The binder, a nanobody, covers a helical surface on the small subunit of exodeoxyribonuclease 7 from a Thermotogota bacterium, where aromatic and aliphatic side chains lie among glutamates and lysines. None of these binders has been made or tested, so every structure and binding effect is a prediction.

The target sequence is MKKKKITEALRELEEIISQLETSQISVEDAFELFKRGVTLYKDVQNTLKNLEVAVRDVYAELREEDVENDQS

The starting nanobody is QVQLQESGGGLVQAGGSLRLSCAASGNVSSIIAVGWYRQAPGKEREFVAGIIGGLTMYADSVKGRFTISRDNAKNTVYLQMNSLKPEDTAVYYCAAFAEGRPSDYWGQGTQVTVSS

Modelled complex:
Amino acid sequence: MKKKKITEALRELEEIISQLETSQISVEDAFELFKRGVTLYKDVQNTLKNLEVAVRDVYAELREEDVENDQS
Amino acid sequence: QVQLQESGGGLVQAGGSLRLSCAASGNVSSIIAVGWYRQAPGKEREFVAGIIGGLTMYADSVKGRFTISRDNAKNTVYLQMNSLKPEDTAVYYCAAFAEGRPSDYWGQGTQVTVSS
Repeated sequence: MKKKKITEALRELEEIISQLETSQISVEDAFELFKRGVTLYKDVQNTLKNLEVAVRDVYAELREEDVENDQS
Repeated sequence: QVQLQESGGGLVQAGGSLRLSCAASGNVSSIIAVGWYRQAPGKEREFVAGIIGGLTMYADSVKGRFTISRDNAKNTVYLQMNSLKPEDTAVYYCAAFAEGRPSDYWGQGTQVTVSS
């Protein structure tokens, strides 16, 4: 279910950035937005890292197969 | 524990530039985000610029003039301040945010004074 959270997490991150860029925000609210932003960023980062690893493993497997089949 | 040290402030004429540094030491691998805030005399502290991971954000009053950047090798966040105005005169503070417990690590700040 991690992929459902990634698109929502990115949307929330964008909203947090938009709110922080508003001059009407208090320091206390800015601090809370930063704390929430850190959590969301870590969730996105972990999801992307896991996807990157999976793709890299598949690509390495395909490359290894190409080398074995390349009878030059 | 994380310790922050702001530096790079000073006196500069309007239109000039300064680069502030926020150097982190201690358990720096836990720091995900850094925010810059400022407080002018008689005013409330306000948000200036921030970076969460690699994502940057700026208050409207400084957008286009200030640039925040991060040097992971030095565990340092920079605030490049260009086209400075007298209204930018303030003590500038950085605050770090780590995974887990929120960290309110305020340094003593660095004074920026912009003369007209």

Residues are numbered sequentially along each chain, not by an antibody scheme. Every substitution is in the binder, and the starting nanobody is initially the best design so far.

What happens to binding with glycine 35 to asparagine, glutamate 99 to lysine and proline 102 to glycine? Gly35 in CDR1 grazes target Phe34. In CDR3, Glu99 forms a salt bridge with target Lys42, and Pro102 rests on target Lys35.

Predicted binding falls sharply, and no reliable pose emerges. Placing lysine opposite lysine and loosening the loop could both be costly, but the three effects cannot be separated. The substitutions are dropped.

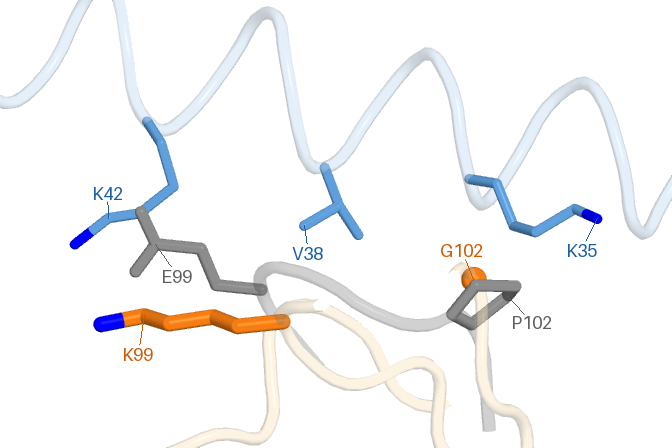
Glutamate 99 to lysine and proline 102 to glycine are overlaid on the earlier pose near target Lys35, Val38 and Lys42, with old side chains gray, new ones orange and target residues blue. These views use one predicted model apiece and draw its polar contacts as dashes; some don't hold up in repeat predictions, and the text doesn't count them.

Suppose the substitution is glycine 50 to leucine, at a CDR2 position that just reaches target Phe34. Would that be an upgrade?

No, it is a large predicted downgrade, with no convincing placement on the target, so Gly50 stays. Leucine suits a phenylalanine chemically, but there may be no room for it here.

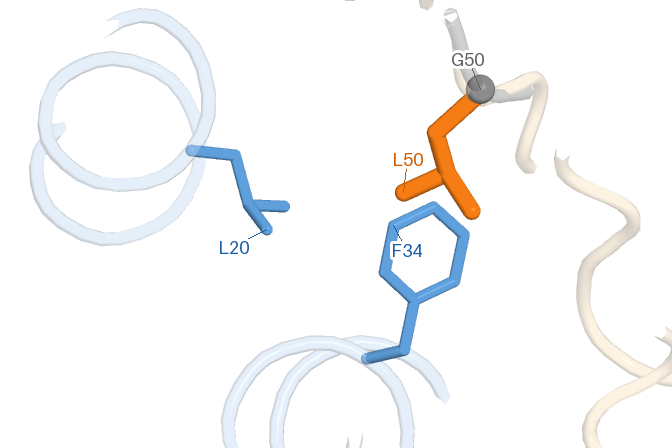
Glycine 50 to leucine is overlaid on the earlier pose beside target Leu20 and Phe34.

Do glycine 53 to isoleucine and phenylalanine 97 to methionine weaken the interaction? Gly53 in CDR2 brushes target Tyr41, while Phe97 in CDR3 lies against target Phe31, Phe34 and Lys35.

Yes, the modelled interaction weakens greatly, and the pair is discarded. The pose becomes uncertain, perhaps because isoleucine crowds CDR2, although methionine may share the blame.

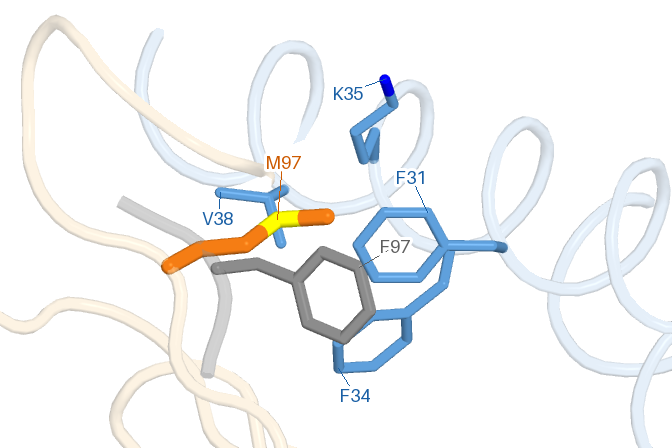
Phenylalanine 97 to methionine is shown with target Phe31, Phe34, Lys35 and Val38.

Phenylalanine 97 to aspartate puts a short acid in place of that same ring against target Phe31, Phe34 and Lys35. Does it help, hurt or make no difference?

It helps predicted binding and gives the best design so far. Asp97 contacts target Val38 and forms a salt bridge with target Lys42. The charge pair plausibly more than repays the lost aromatic packing.

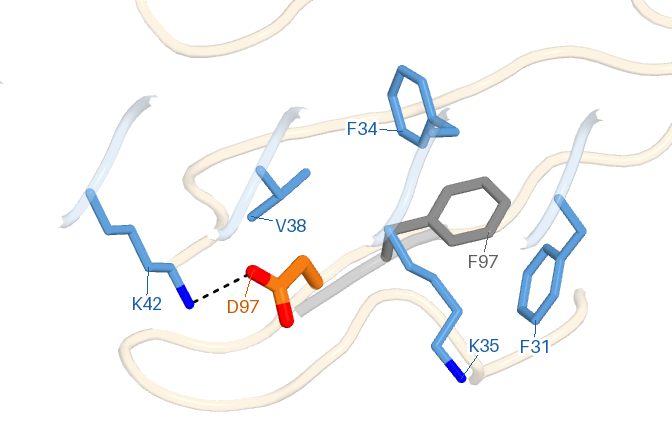
Phenylalanine 97 to aspartate is shown with target Phe31, Phe34, Lys35, Val38 and Lys42.

Which word describes the consequence of serine 103 to aspartate, where the CDR3 serine lightly touches target Phe31 and Lys35?

Decline is the prediction, and serine is retained. Asp103 makes no lasting target contact, despite the lysine nearby. An acid may disturb the loop, but the contacts do not settle the cause.

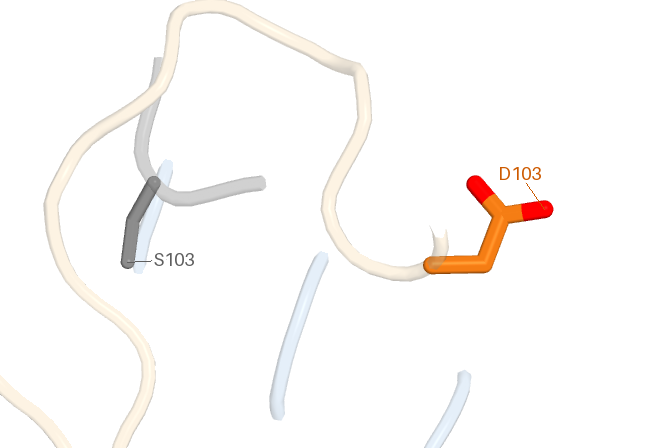
Serine 103 to aspartate is shown with the old binder laid onto the new pose.

What is the expected outcome of tyrosine 58 to asparagine with arginine 101 to isoleucine? Tyr58 in CDR2 makes a backbone hydrogen bond to target Glu21, and Arg101 in CDR3 grazes target Lys42.

Binding is probably unchanged, and neither substitution is kept. Asn58 preserves the hydrogen bond, presumably because a backbone interaction depends little on the side chain. Ile101 has no steady contact, but there is little to lose there.

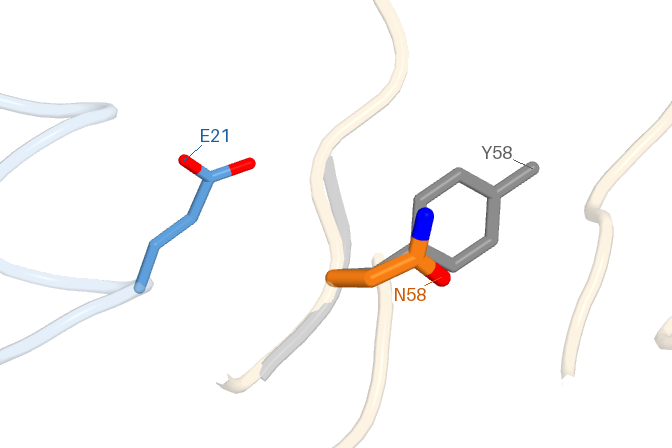
Tyrosine 58 to asparagine is shown beside target Glu21.

What happens to binding with valine 34 to arginine, glycine 35 to serine and alanine 59 to glutamine? The two CDR1 residues skim target Phe34, and Ala59 in CDR2 skims target Leu20 and Glu21.

It likely goes down, so the step is set aside. The binder adopts a different pose, with Ser35 against target Phe31, Arg34 just reaching that ring and Gln59 brushing target Val27. The larger, more polar residues may fit the earlier arrangement poorly.

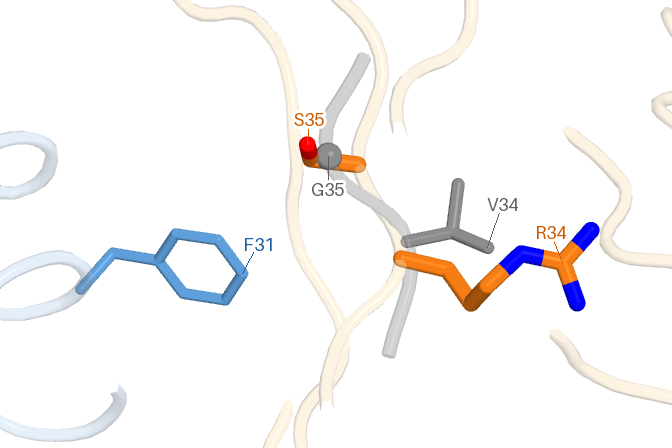
Glycine 35 to serine and valine 34 to arginine appear near target Phe31, with the old binder laid onto the new pose.

Suppose a step combines glycine 53 to valine, aspartate 97 to leucine and serine 103 to asparagine. Asp97 contacts target Val38 and pairs with target Lys42, while Gly53 grazes target Tyr41 and Ser103 grazes target Phe31 and Lys35. Would that be an upgrade?

No, it is a steep computed downgrade without a dependable pose, and it is dropped. Leucine cannot keep the salt bridge, and a branched residue again replaces Gly53. Either could matter.

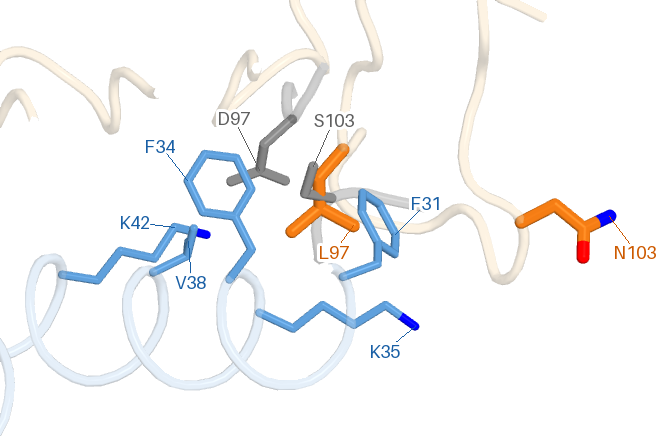
Aspartate 97 to leucine and serine 103 to asparagine appear with target Phe31, Phe34, Lys35, Val38 and Lys42.

Do isoleucine 51 to phenylalanine, glycine 53 to phenylalanine and glutamate 99 to glutamine weaken the interaction? In the best design so far, these residues only brush target Phe34, Tyr41 and Lys42, respectively.

Yes, the predicted interaction is far weaker, and none is retained. No clear pose forms. Two added rings may overfill CDR2, though the lost charge could contribute.

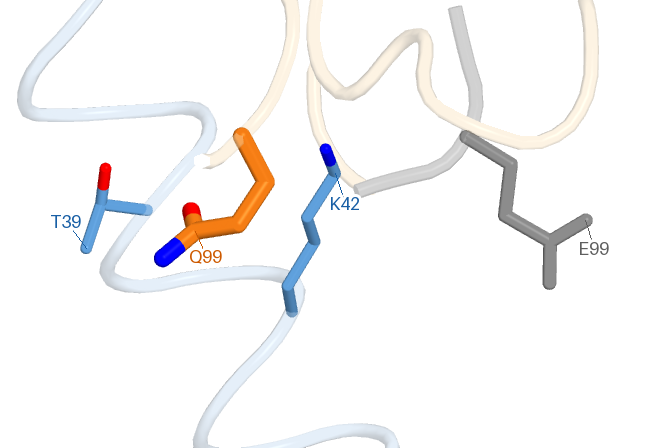
Glutamate 99 to glutamine is overlaid on the earlier pose near target Thr39 and Lys42.

How does the combination of tyrosine 58 to arginine, glycine 100 to leucine and aspartate 104 to valine rate: helpful, harmful or neutral? Tyr58 has its backbone bond to target Glu21. In CDR3, Gly100 skims target Lys42 and Asp104 rests on target Phe31.

It is neutral in the prediction and is not carried forward. Arg58 keeps the backbone bond, again suggesting a tolerant position. Leu100 and Val104 make no steady contact, while binder Met57 gains packing against target Leu20, which may offset the loss.

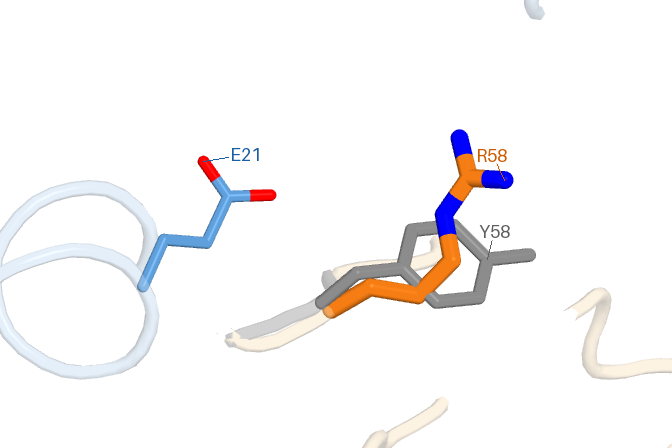
Tyrosine 58 to arginine appears beside target Glu21, with the old binder laid onto the new pose.

Which word describes the consequence of glycine 35 to proline with glycine 50 to tryptophan? Both glycines make only glancing contact with target Phe34.

Decline, and the predicted drop is large. The variant has no credible pose and is discarded. As with leucine, bulk at position 50 may obstruct the fit, and proline could also distort the strand at position 35.

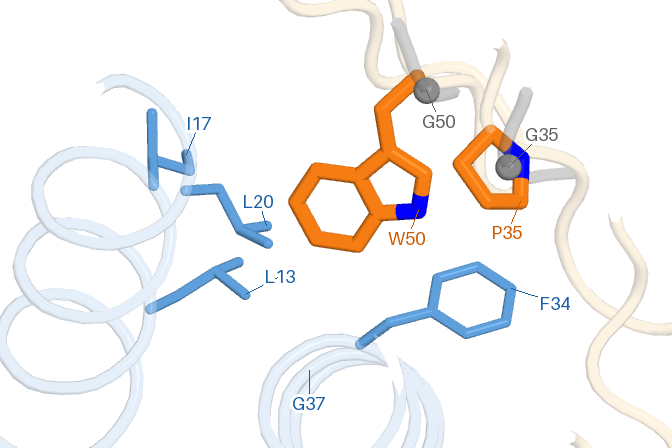
Glycine 50 to tryptophan and glycine 35 to proline appear with target Leu13, Ile17, Leu20, Phe34 and Gly37.

What is the expected outcome of isoleucine 52 to tyrosine, tyrosine 58 to phenylalanine and glutamate 99 to arginine? Ile52 in CDR2 nestles among target Phe34, Gly37, Val38 and Tyr41. Tyr58 hydrogen-bonds to target Glu21, and Glu99 grazes target Lys42.

Binding is probably much diminished, with no settled pose, and the step is rejected. Position 58 has tolerated larger changes, so suspicion falls on a tyrosine too big for the hollow over target Gly37, or an arginine repelled by target Lys42.

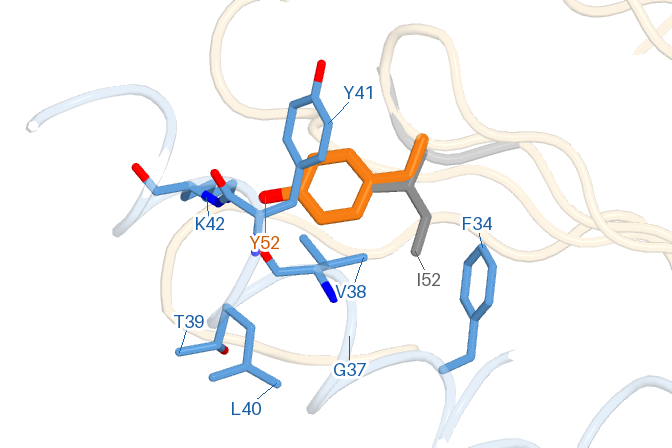
Isoleucine 52 to tyrosine is overlaid on the earlier pose near target Phe34, Gly37, Val38 and Tyr41.

What happens to binding with glycine 53 to phenylalanine alone, where the glycine just reaches target Tyr41?

It likely goes far down, leaving no trustworthy pose, so Gly53 stays. This substitution is enough to do the damage, and it echoes the earlier variants containing isoleucine, valine or phenylalanine here. The loop probably needs glycine's small size or its unusual backbone freedom.

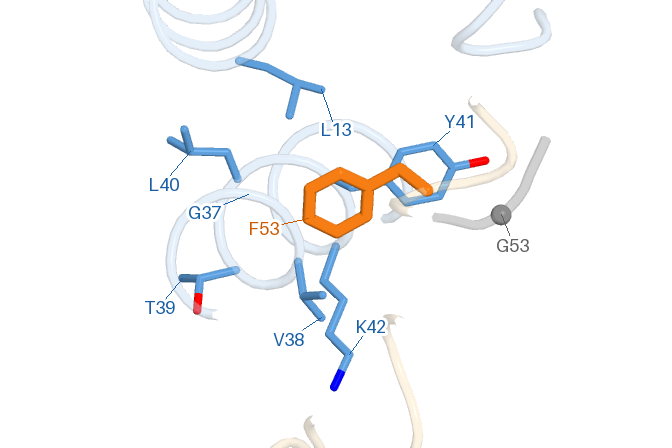
Glycine 53 to phenylalanine is overlaid on the earlier pose near target Leu13 and Gly37 through Lys42.

Suppose methionine 57 to glutamine accompanies arginine 101 to proline. Met57 in CDR2 lies against target Ile17, Glu21 and Phe34, and Arg101 brushes target Lys42. Would that be an upgrade?

No, the modelled downgrade is severe, the pose is unresolved, and both are dropped. A polar amide may be a poor replacement for methionine on a largely hydrophobic patch, though proline could also bend CDR3 unfavorably.

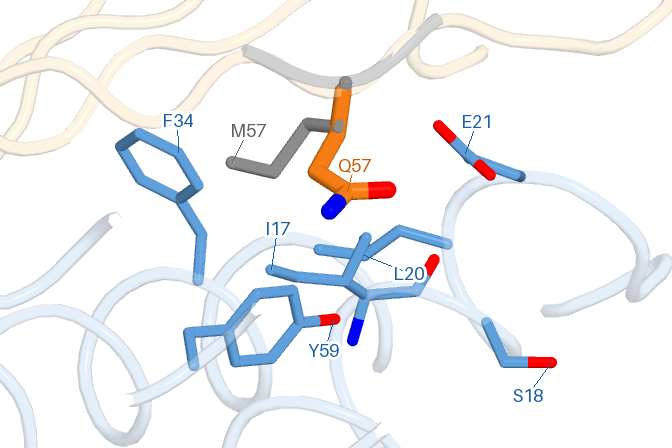
Methionine 57 to glutamine is overlaid on the earlier pose near target Ile17, Leu20, Glu21 and Phe34.

Do glycine 35 to phenylalanine and aspartate 97 to tyrosine weaken the interaction? Gly35 hardly reaches target Phe34, while Asp97 touches target Val38 and forms its salt bridge with target Lys42.

No, the predicted interaction tightens, making this the best design so far. Phe35 sits against target Val27, Ala30, Phe31 and Phe34, and Tyr97 against target Lys35 and Val38. Binder Ala95 gains packing on target Phe31, while binder Tyr37 loses it and binder Ile32 loses its packing on target Tyr41. Phe35 plausibly fills a hydrophobic space that glycine leaves empty, but the gain belongs to the pair.

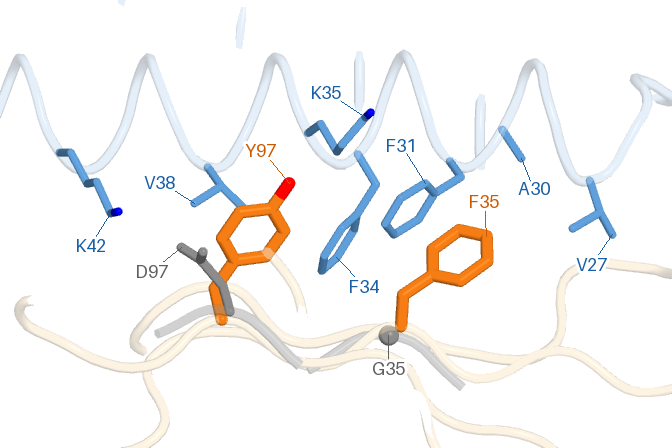
Aspartate 97 to tyrosine and glycine 35 to phenylalanine appear with target Val27, Ala30, Phe31, Phe34, Lys35, Val38 and Lys42.

How does the combination of valine 28 to isoleucine, glycine 54 to valine and tyrosine 97 to proline rate: helpful, harmful or neutral? Val28 in CDR1 and Gly54 in CDR2 have no steady target contact, while Tyr97 rests on target Lys35 and Val38.

It helps computed binding, and all three enter the best design so far. Pro97 meets target Phe31, Phe34 and Lys35, Val54 makes a backbone hydrogen bond to target Tyr41, and Ile28 still has no lasting contact. Binder Leu55 now also packs against target Tyr41, and binder Glu99 regains its packing and salt bridge with target Lys42. Stiffer loops may position these neighbors better, although no single substitution can claim the credit.

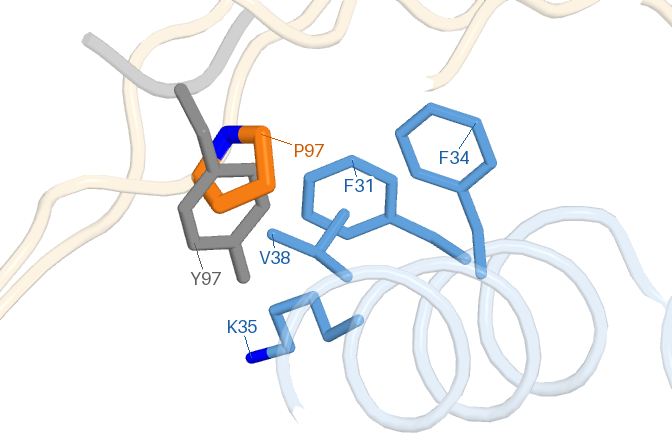
Tyrosine 97 to proline appears near target Phe31, Phe34, Lys35 and Val38, with the old binder laid onto the new pose.

Which word describes the consequence of isoleucine 51 to leucine with isoleucine 52 to lysine? Ile51 skims target Phe34, whereas Ile52 fits against target Phe34, Gly37, Val38 and Tyr41.

Decline, by a wide predicted margin. No reliable pose remains, and both isoleucines are retained. Burying lysine's charge in a nonpolar hollow is the likelier cause, though leucine is not tried separately.

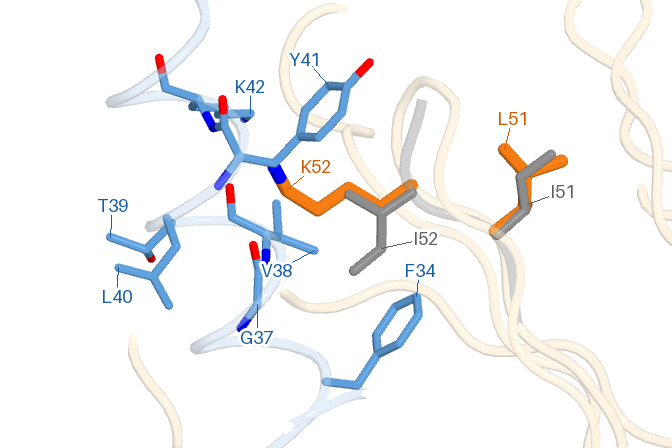
Isoleucine 52 to lysine and isoleucine 51 to leucine are overlaid on the earlier pose near target Phe34, Gly37, Val38 and Tyr41.

What is the expected outcome of threonine 56 to tyrosine, where the CDR2 threonine lightly touches target Ile17 and Glu21?

Binding is probably unchanged, and threonine stays. Tyr56 only grazes target Glu21, so the larger ring apparently adds little useful surface.

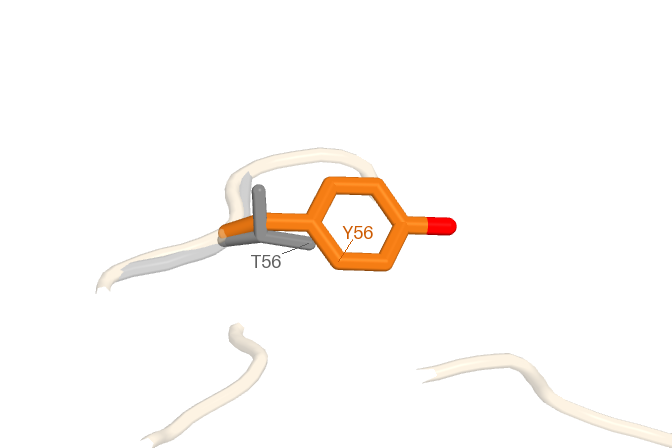
Threonine 56 to tyrosine is shown with no target residue close enough to draw.

The best design overall carries valine 28 to isoleucine, glycine 35 to phenylalanine, glycine 54 to valine and phenylalanine 97 to proline. It is predicted to bind far better than the start, with a confidently modelled interface.

Its sequence is QVQLQESGGGLVQAGGSLRLSCAASGNISSIIAVFWYRQAPGKEREFVAGIIGVLTMYADSVKGRFTISRDNAKNTVYLQMNSLKPEDTAVYYCAAPAEGRPSDYWGQGTQVTVSS

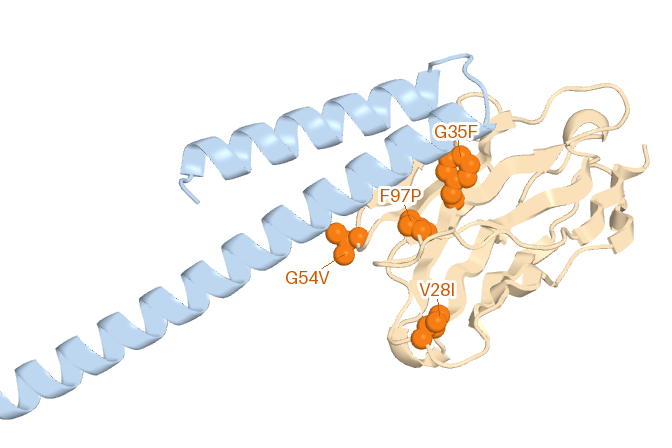
The whole final complex shows the target in pale blue and the binder in pale orange, with side chains that differ from the start as orange spheres.

The predictions favor a binder that covers target Phe31 and Phe34 with close-fitting nonpolar side chains: an aromatic ring at binder position 35, supported by Ala33, Ala95, Pro97 and Trp106. Position 97 has no single required chemistry, since aspartate, tyrosine and proline each appear in an improved design. In CDR2, the favored residues are hydrophobic, with Ile52 over target Gly37, and Leu55 and Met57 against target Ile17. Framework residues extend the cover, with binder Tyr37 and Arg45 on target Val27 and binder Phe47 on target Leu20.

Around this core, the favored design pairs opposite charges. Binder Glu99 and Asp104 meet target Lys42 and Lys35, and binder Arg45 and Lys63 meet target Glu28 and Glu21, although these pairs are not tested individually. Binder positions 54 and 58 supply backbone hydrogen bonds, and the side chains at 56 and 58 appear to matter little.

The predictions argue most clearly against bulk at binder Gly50 and Gly53, however faint their contacts look, and against aspartate at 103. Less certainly, because the evidence comes from combined substitutions, they also disfavor tyrosine or lysine at 52, glutamine at 57 and a positive charge at 99.